Substitutions in an antibody Fv against a DUF1272 protein

The target is a DUF1272 domain-containing protein: MLEMRPDCERCGRDLPADKHGAFICSFECTFCADCADKLEERCPNCGGDLLDRPMREGPALAKFPASTERRHPGARG

The starting Fv, numbered sequentially along each chain, is: VH: EVQLVQSGGGLVKPGGSLRLSCAASGITFDGYLVSWVRQAPGKGLEWVSVIEKDDVIHYADSVKGRFTISRDNSKNTLYLQMNSLRAEDTAVYYCAREDDSSRRGDAFGYWGQGTLVTVSS VL: DIQMTQSPSSLSASVGDRVTITCRASQSVVHFLNWYQQKPGKAPKLLIYAASSLQSGVPSRFSGSGSETEFTLTISSLHPDDFATYYCQQTFLIRSLTFGQGTKVEIK

In silico complex, binder last:
């Protein structure tokens, strides 16, 4: 099952499962669109592609919630 | 034509406060990565703080809780409020902004002239 | 945080020499490694961004190479204007934009 990670691994930007803009590799490393662009759509961990993450929303998200484990624990604001 | 002009430095006693200013002309701070970097006399560059383009803020551990970075987009000015100053905060402080052409590296292409902060009794 | 270690800390060289400065990161920074030049009393000047891209207006005798944890700044033929201190900086981990300790290039 696709793990919906809560933030960009590089910059810490929130990436809600019910919003566009997250990019993932085949191992589910997760980056925001801006970081994915700067990485030239290549995952720095596995070397594979970074592609748009499909959204999860509504009843599906309620039944299968996103991960709460932050991969970039930096402070905001 | 493009300038980052700094002001607000000087001599202050330990425990005191200063606010540094960095006014931009020819470029804007809004929507860009902006930072303060300091250099103690005879030492290397030390990153102090950053504001990301969507206003996320980070601080070096050595200044957390004492320094506050901010920007006023209406005045095109970056600030560093420094409280509870210590002797080890003595340095030249630079403001910097990322360059559009070097964004792929998040590199700082624009720098202020530097302002000296001296913390001494 | 990512520690950035430059080597050597200083070097002496003559005009026309090839100069190589290395920067090692404690963990991968991918290509998010920038090089700056600083002369006494002046602000830093960006030379190389994203490991190997030359900043506009910087002479082509400057080049950068490397990726992940090992990076090199090369000056192919040293000019009098190149006597300065050089710093690497990682920007992969944006919450801590750490610099190397610097490499001073002095006239022999």

All structures and binding outcomes here are computed predictions, not measurements.

The first trial makes two light-chain (L:) substitutions in CDR-L3, L:p.Thr91His and L:p.Phe92His. Both original residues hydrogen-bond through their backbones to target Arg10, and L:Phe92 also rests against target Arg10 and Pro44. The prediction is that the pair greatly reduces binding. No reliable pose emerges; the histidines may fit poorly around the arginine, but their effects cannot be separated.

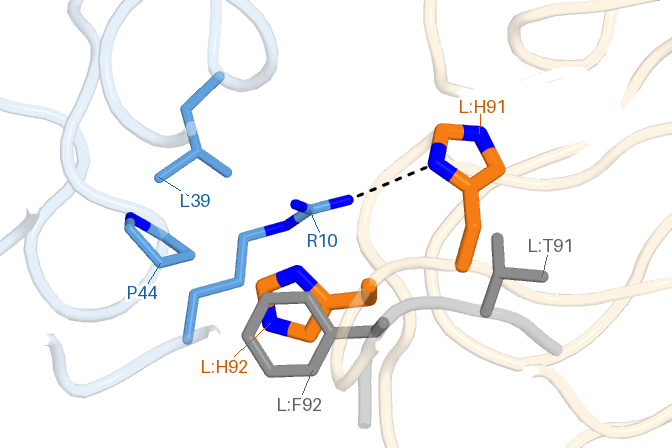
L:p.Thr91His and L:p.Phe92His, with old side chains gray, new ones orange, and target Arg10, Leu39 and Pro44 blue. Only one of the repeated predictions is pictured each time, with dashes for its possible hydrogen bonds; the text follows the consensus of the predictions, so the two can differ.

The second trial combines a heavy-chain (H:) substitution, H:p.Asp106Tyr, with L:p.Val30Ile. H:Asp106 in CDR-H3 forms salt bridges with target Arg10 and Lys38, while L:Val30 in CDR-L1 grazes target Leu39 and Pro44. The result is a much worse predicted binder. It cannot be placed confidently, plausibly because tyrosine offers no charge to the two basic residues.

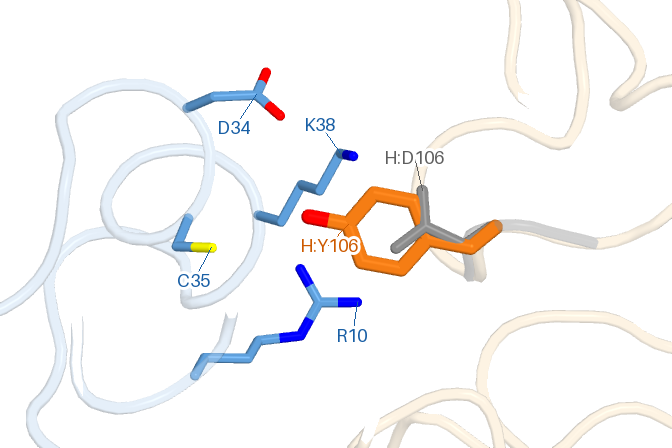
H:p.Asp106Tyr, laid onto the baseline pose, with target Arg10, Asp34, Cys35 and Lys38.

The third trial pairs H:p.Asp55Asn, at a CDR-H2 position without lasting contact, with H:p.Asp106Gln at the bridging aspartate. Predicted binding deteriorates versus the baseline, still the starting design. The pose is uncertain. An amide can hydrogen-bond but cannot form a salt bridge, which may explain the loss.

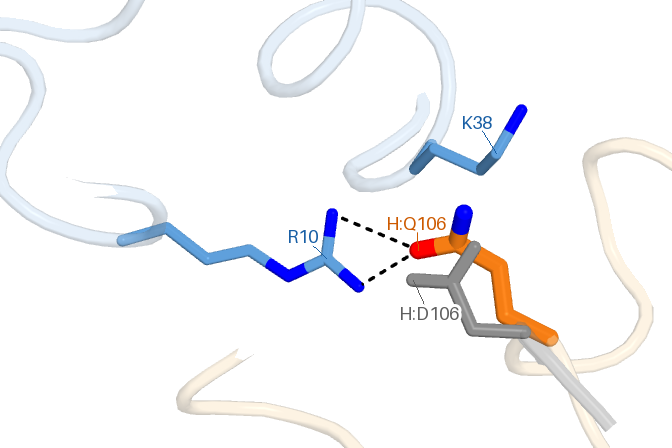
H:p.Asp106Gln with target Arg10 and Lys38.

The fourth trial, H:p.Val56Glu, alters a CDR-H2 valine that brushes target Ala75, Arg76 and Gly77. The variant is predicted to underperform the baseline. No dependable pose shows why, though a charge may be unwelcome here.

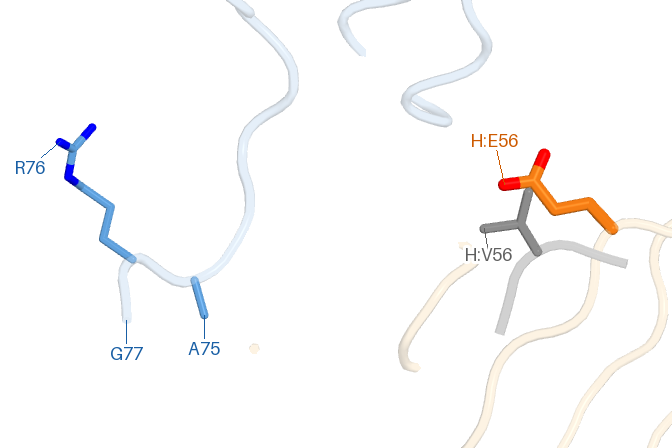
H:p.Val56Glu with target Ala75, Arg76 and Gly77.

The fifth trial makes H:p.Glu52Ile in CDR-H2 and L:p.Arg95Pro in CDR-L3. The glutamate just reaches target Cys11, and the arginine skims target His72 and Gly74. The prediction is enhanced binding, and this design becomes the baseline. In a shifted pose, H:Ile52 packs against target Cys11 and L:Pro95 against target His72. H:Val56 meets target Arg13, H:His58 hydrogen-bonds to the target Cys11 backbone, and L:Leu93 meets target Pro73, while H:Asp54 loses its salt bridge to target Arg13. Better nonpolar packing probably helps, although neither substitution is tested alone.

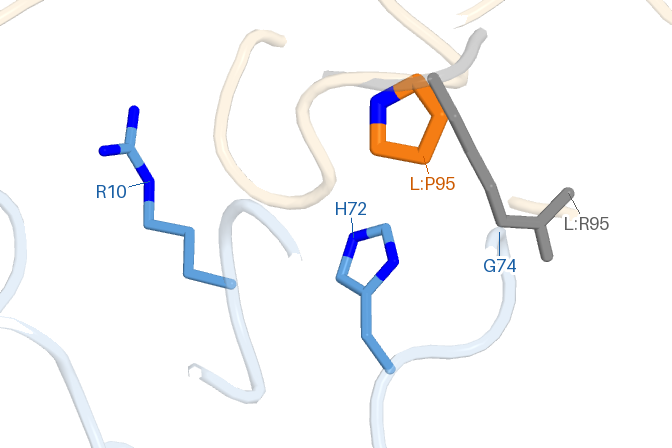
L:p.Arg95Pro with target Arg10, His72 and Gly74.

The sixth trial, H:p.His58Arg, replaces the histidine bonded to the target Cys11 backbone. There is essentially no change in predicted binding, and the baseline stays. Arginine only grazes target Gly12, and H:Val56 leaves target Arg13. The contacts do not explain why these losses cost so little.

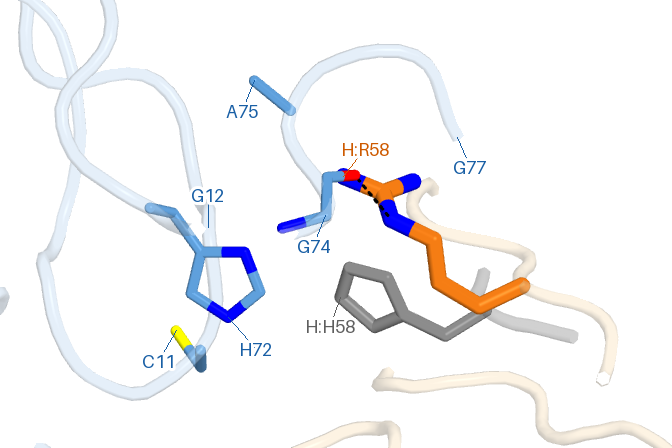
H:p.His58Arg with target residues including Cys11, Gly12 and His72.

The seventh trial, L:p.Phe92Leu, replaces the ring lying against target Arg10 and Pro44. Computed binding deteriorates versus the baseline. Leucine keeps the backbone hydrogen bond to target Arg10 but loses the packing, suggesting that the broad aromatic face supplies something a smaller, branched side chain cannot.

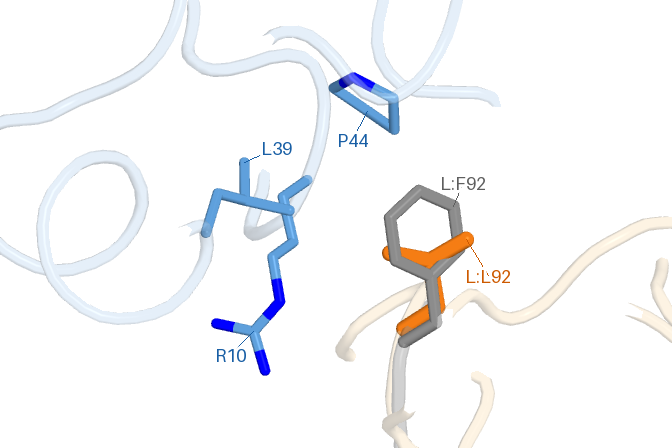
L:p.Phe92Leu with target Arg10, Leu39 and Pro44.

The eighth trial joins H:p.Asp106Ser, at the bridge to target Arg10 and Lys38, with L:p.Leu93Ser, at the contact with target Pro73. The variant is expected to underperform the baseline by far. It has no trustworthy pose; the serines presumably surrender both charge pairing and nonpolar surface.

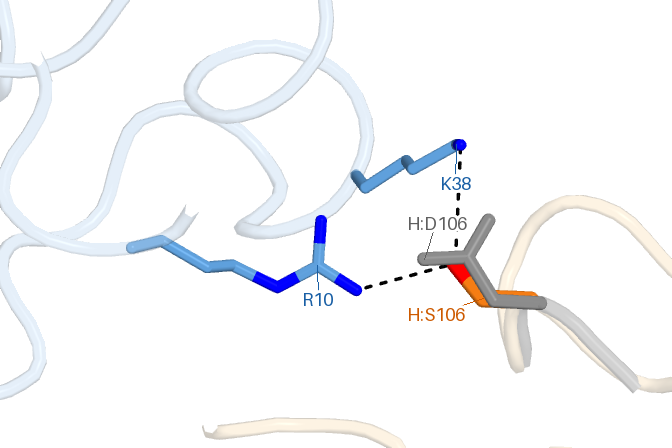
H:p.Asp106Ser with target Arg10 and Lys38.

The ninth trial changes the bridging aspartate alone, with H:p.Asp106Trp. The prediction is sharply reduced binding. Again the pose is unresolved. Bulk may contribute, but small and large replacements have both accompanied losses, which points to the missing carboxylate.

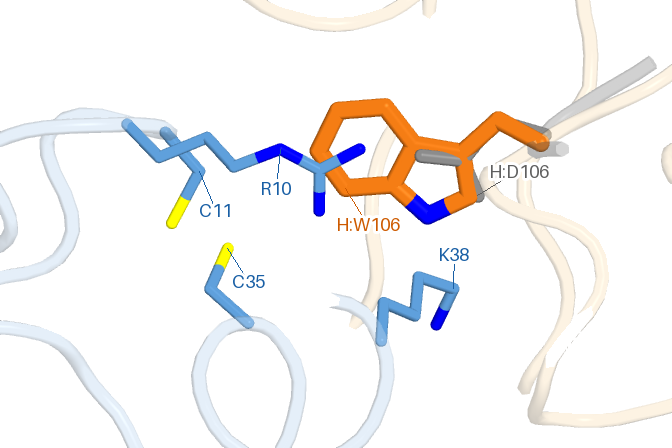
H:p.Asp106Trp with target Arg10, Cys11, Cys35 and Lys38.

The tenth trial, L:p.Thr91Asp, alters a residue whose backbone hydrogen-bonds to target Arg10. It yields a better predicted binder and the new baseline. That bond persists, H:Lys53 now packs against target Asp34 and L:Val30 against target Pro44, and H:Arg103 no longer lies near the like-charged target Lys38. The aspartate side chain gains no direct contact, so it may act through loop shape or longer-range attraction to this basic patch.

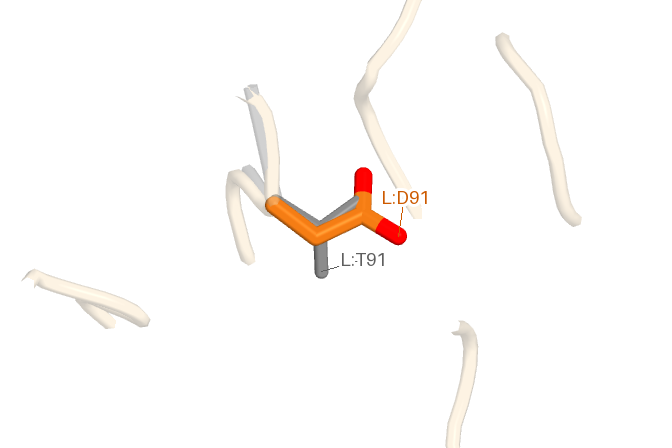
L:p.Thr91Asp, with no target residue near enough to be drawn.

The eleventh trial combines H:p.Gly105Ser, L:p.Val30Ile and L:p.Pro95Leu. The CDR-H3 glycine lightly touches target Arg10 and Lys38, the valine meets target Pro44, and the proline meets target His72. Modelled binding deteriorates greatly versus the baseline. Both light-chain positions keep their partners and serine grazes only target Lys38, but L:Ile94 loses its backbone-to-backbone hydrogen bond with target Arg10. Replacing glycine or proline may disturb loop geometry, though no single cause is isolated.

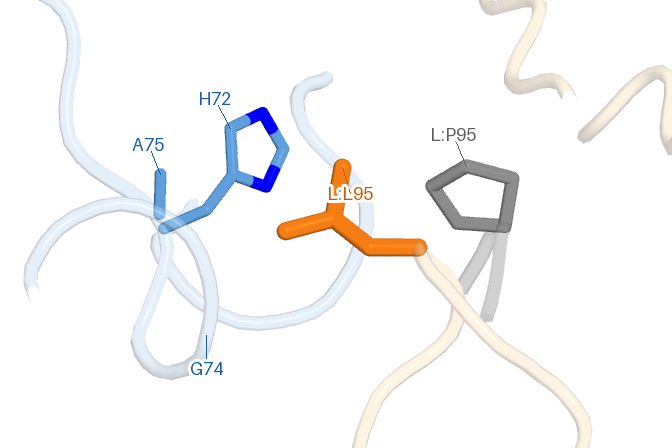
L:p.Pro95Leu with target His72, Gly74 and Ala75.

The twelfth trial makes H:p.Ile52Leu, at the contact with target Cys11, and H:p.Asp106Pro, at the bridge to target Arg10 and Lys38. The variant is predicted to fall far short of the baseline. Neither new residue holds a contact. Although L:Phe92 regains packing with target Arg10, H:Lys53, H:Val56 and H:His58 all lose interactions. Lost charge pairing and a loosened CDR-H2 may both contribute.

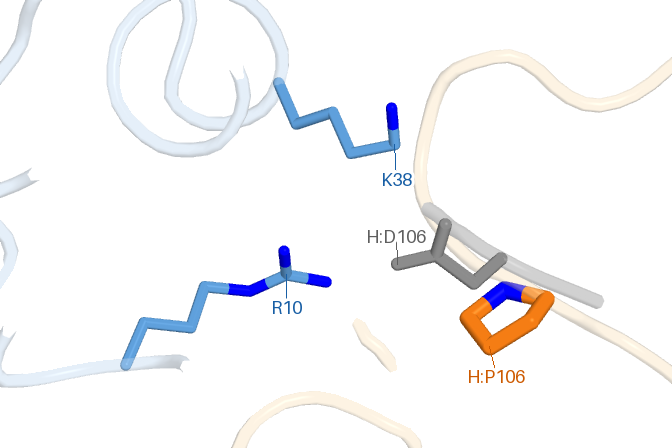
H:p.Asp106Pro with target Arg10 and Lys38.

The thirteenth trial makes H:p.Phe29Leu and H:p.Gly31Ser, at CDR-H1 positions without stable contacts, and L:p.Pro95Arg, where proline rests on target His72. The prediction is enhanced binding, and all three enter the baseline. CDR-H1 gains no contact at either position, while the restored arginine both packs against and hydrogen-bonds to target His72. H:Ile52 and H:Lys53 settle against target Arg13, despite the lysine's like charge, and the packing gained in the tenth trial disappears. The new hydrogen bond may help, but indirect CDR-H1 effects cannot be excluded.

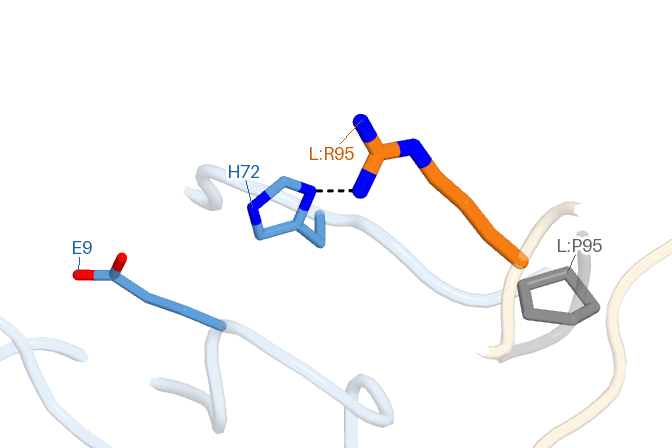
L:p.Pro95Arg with target Glu9 and His72.

The fourteenth trial pairs H:p.Val56Asp with H:p.His58Asn. The valine covers target Gly12 and Arg13, and the histidine bonds to the target Cys11 backbone. The outcome is a far worse predicted binder. Aspartate scarcely reaches target Cys11, asparagine holds no contact, and H:Ile52 and H:Lys53 lose their packing. L:Arg95 moves against target Cys11 and near the like-charged target Arg76. Together with the earlier glutamate, this suggests that an acid suits H:56 poorly.

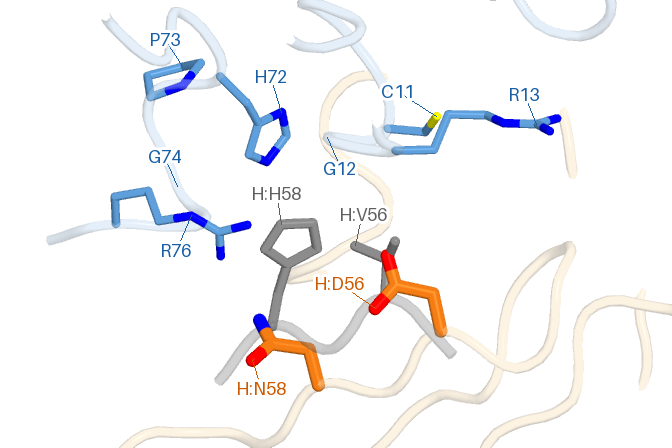
H:p.Val56Asp and H:p.His58Asn with target residues including Cys11, Gly12, Arg13 and Arg76.

The fifteenth trial, L:p.Leu93Ala, shortens a leucine that now only brushes target Arg10. Predicted binding holds steady versus the baseline, which is retained. Alanine meets target Pro73 and H:Lys53 forms a salt bridge with target Asp34, while L:Ile94 loses its backbone bond to target Arg10. Gains and losses may cancel.

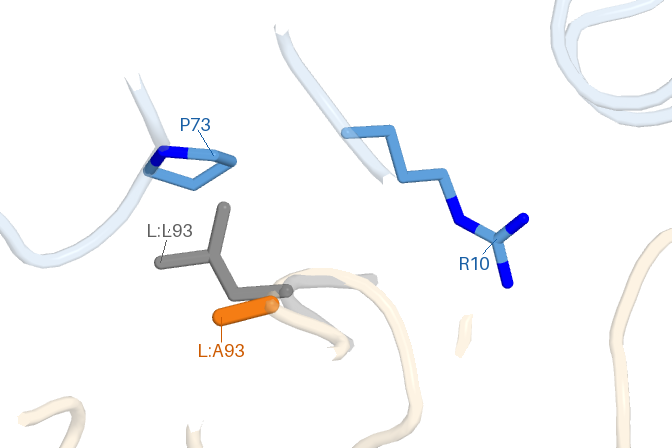
L:p.Leu93Ala with target Arg10 and Pro73.

The sixteenth trial combines H:p.Lys53Tyr and L:p.Phe92Gly. The lysine lies against target Arg13, and the phenylalanine contacts target Pro44 and bonds through its backbone to target Arg10. The variant is predicted to underperform the baseline severely. Tyrosine meets target Asp34 and hydrogen-bonds to target Lys38, and L:Arg95 reaches target Asp7 and Cys8. However, glycine only skims target Arg10, and CDR-H2 loses contacts with target Gly12 and Arg13. Removing the ring is a plausible cause, given the earlier leucine result, but tyrosine may share responsibility.

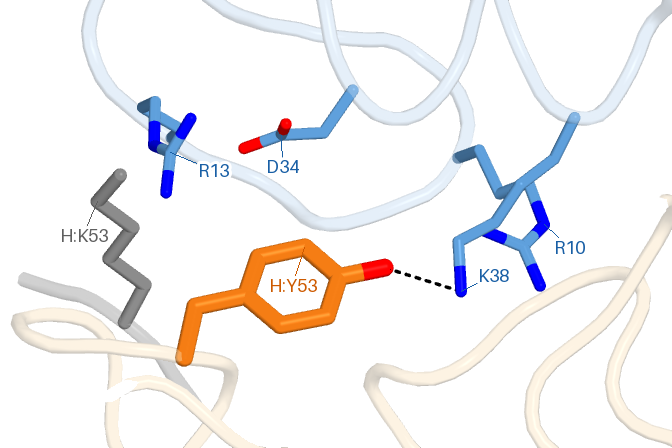
H:p.Lys53Tyr with target Arg10, Arg13, Asp34 and Lys38.

The best design comes from the thirteenth trial and is predicted to bind far better than the start, with moderate confidence in its interface. It carries H:p.Phe29Leu, H:p.Gly31Ser, H:p.Glu52Ile and L:p.Thr91Asp: VH: EVQLVQSGGGLVKPGGSLRLSCAASGITLDSYLVSWVRQAPGKGLEWVSVIIKDDVIHYADSVKGRFTISRDNSKNTLYLQMNSLRAEDTAVYYCAREDDSSRRGDAFGYWGQGTLVTVSS VL: DIQMTQSPSSLSASVGDRVTITCRASQSVVHFLNWYQQKPGKAPKLLIYAASSLQSGVPSRFSGSGSETEFTLTISSLHPDDFATYYCQQDFLIRSLTFGQGTKVEIK

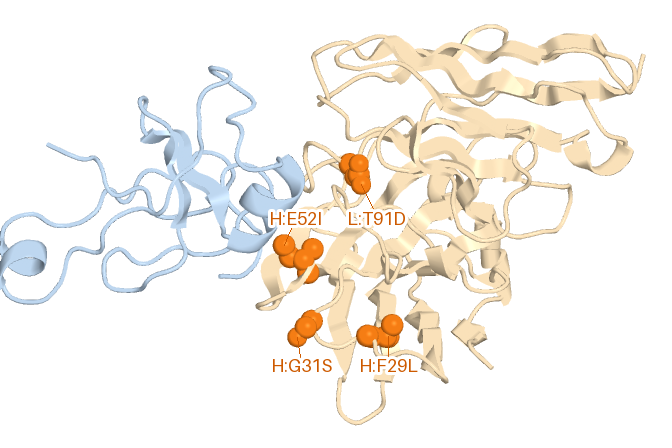
The whole final complex, with the target pale blue, the binder pale orange, and side chains that differ from the start as orange spheres.

The predictions favor a binder built around target Arg10 and Lys38. H:Asp106 pairs with both, H:Glu98 adds a salt bridge to the lysine, and L:Phe32 packs against both, while H:Arg104 pairs with nearby target Glu40. In CDR-L3 they favor backbone hydrogen bonds to target Arg10, aspartate at L:91, an aromatic ring at L:92 against target Pro44 and, in the final context, arginine at L:95 against target His72. In CDR-H2 they favor nonpolar, branched H:Ile52 and H:Val56 along target Cys11 to Arg13, with H:Asp54 pairing with that arginine. Arginine at H:58 and alanine at L:93 are tolerated. The changes to avoid, by these predictions, are removing the carboxylate at H:106, shrinking the side chain at L:92 and placing an acid at H:56.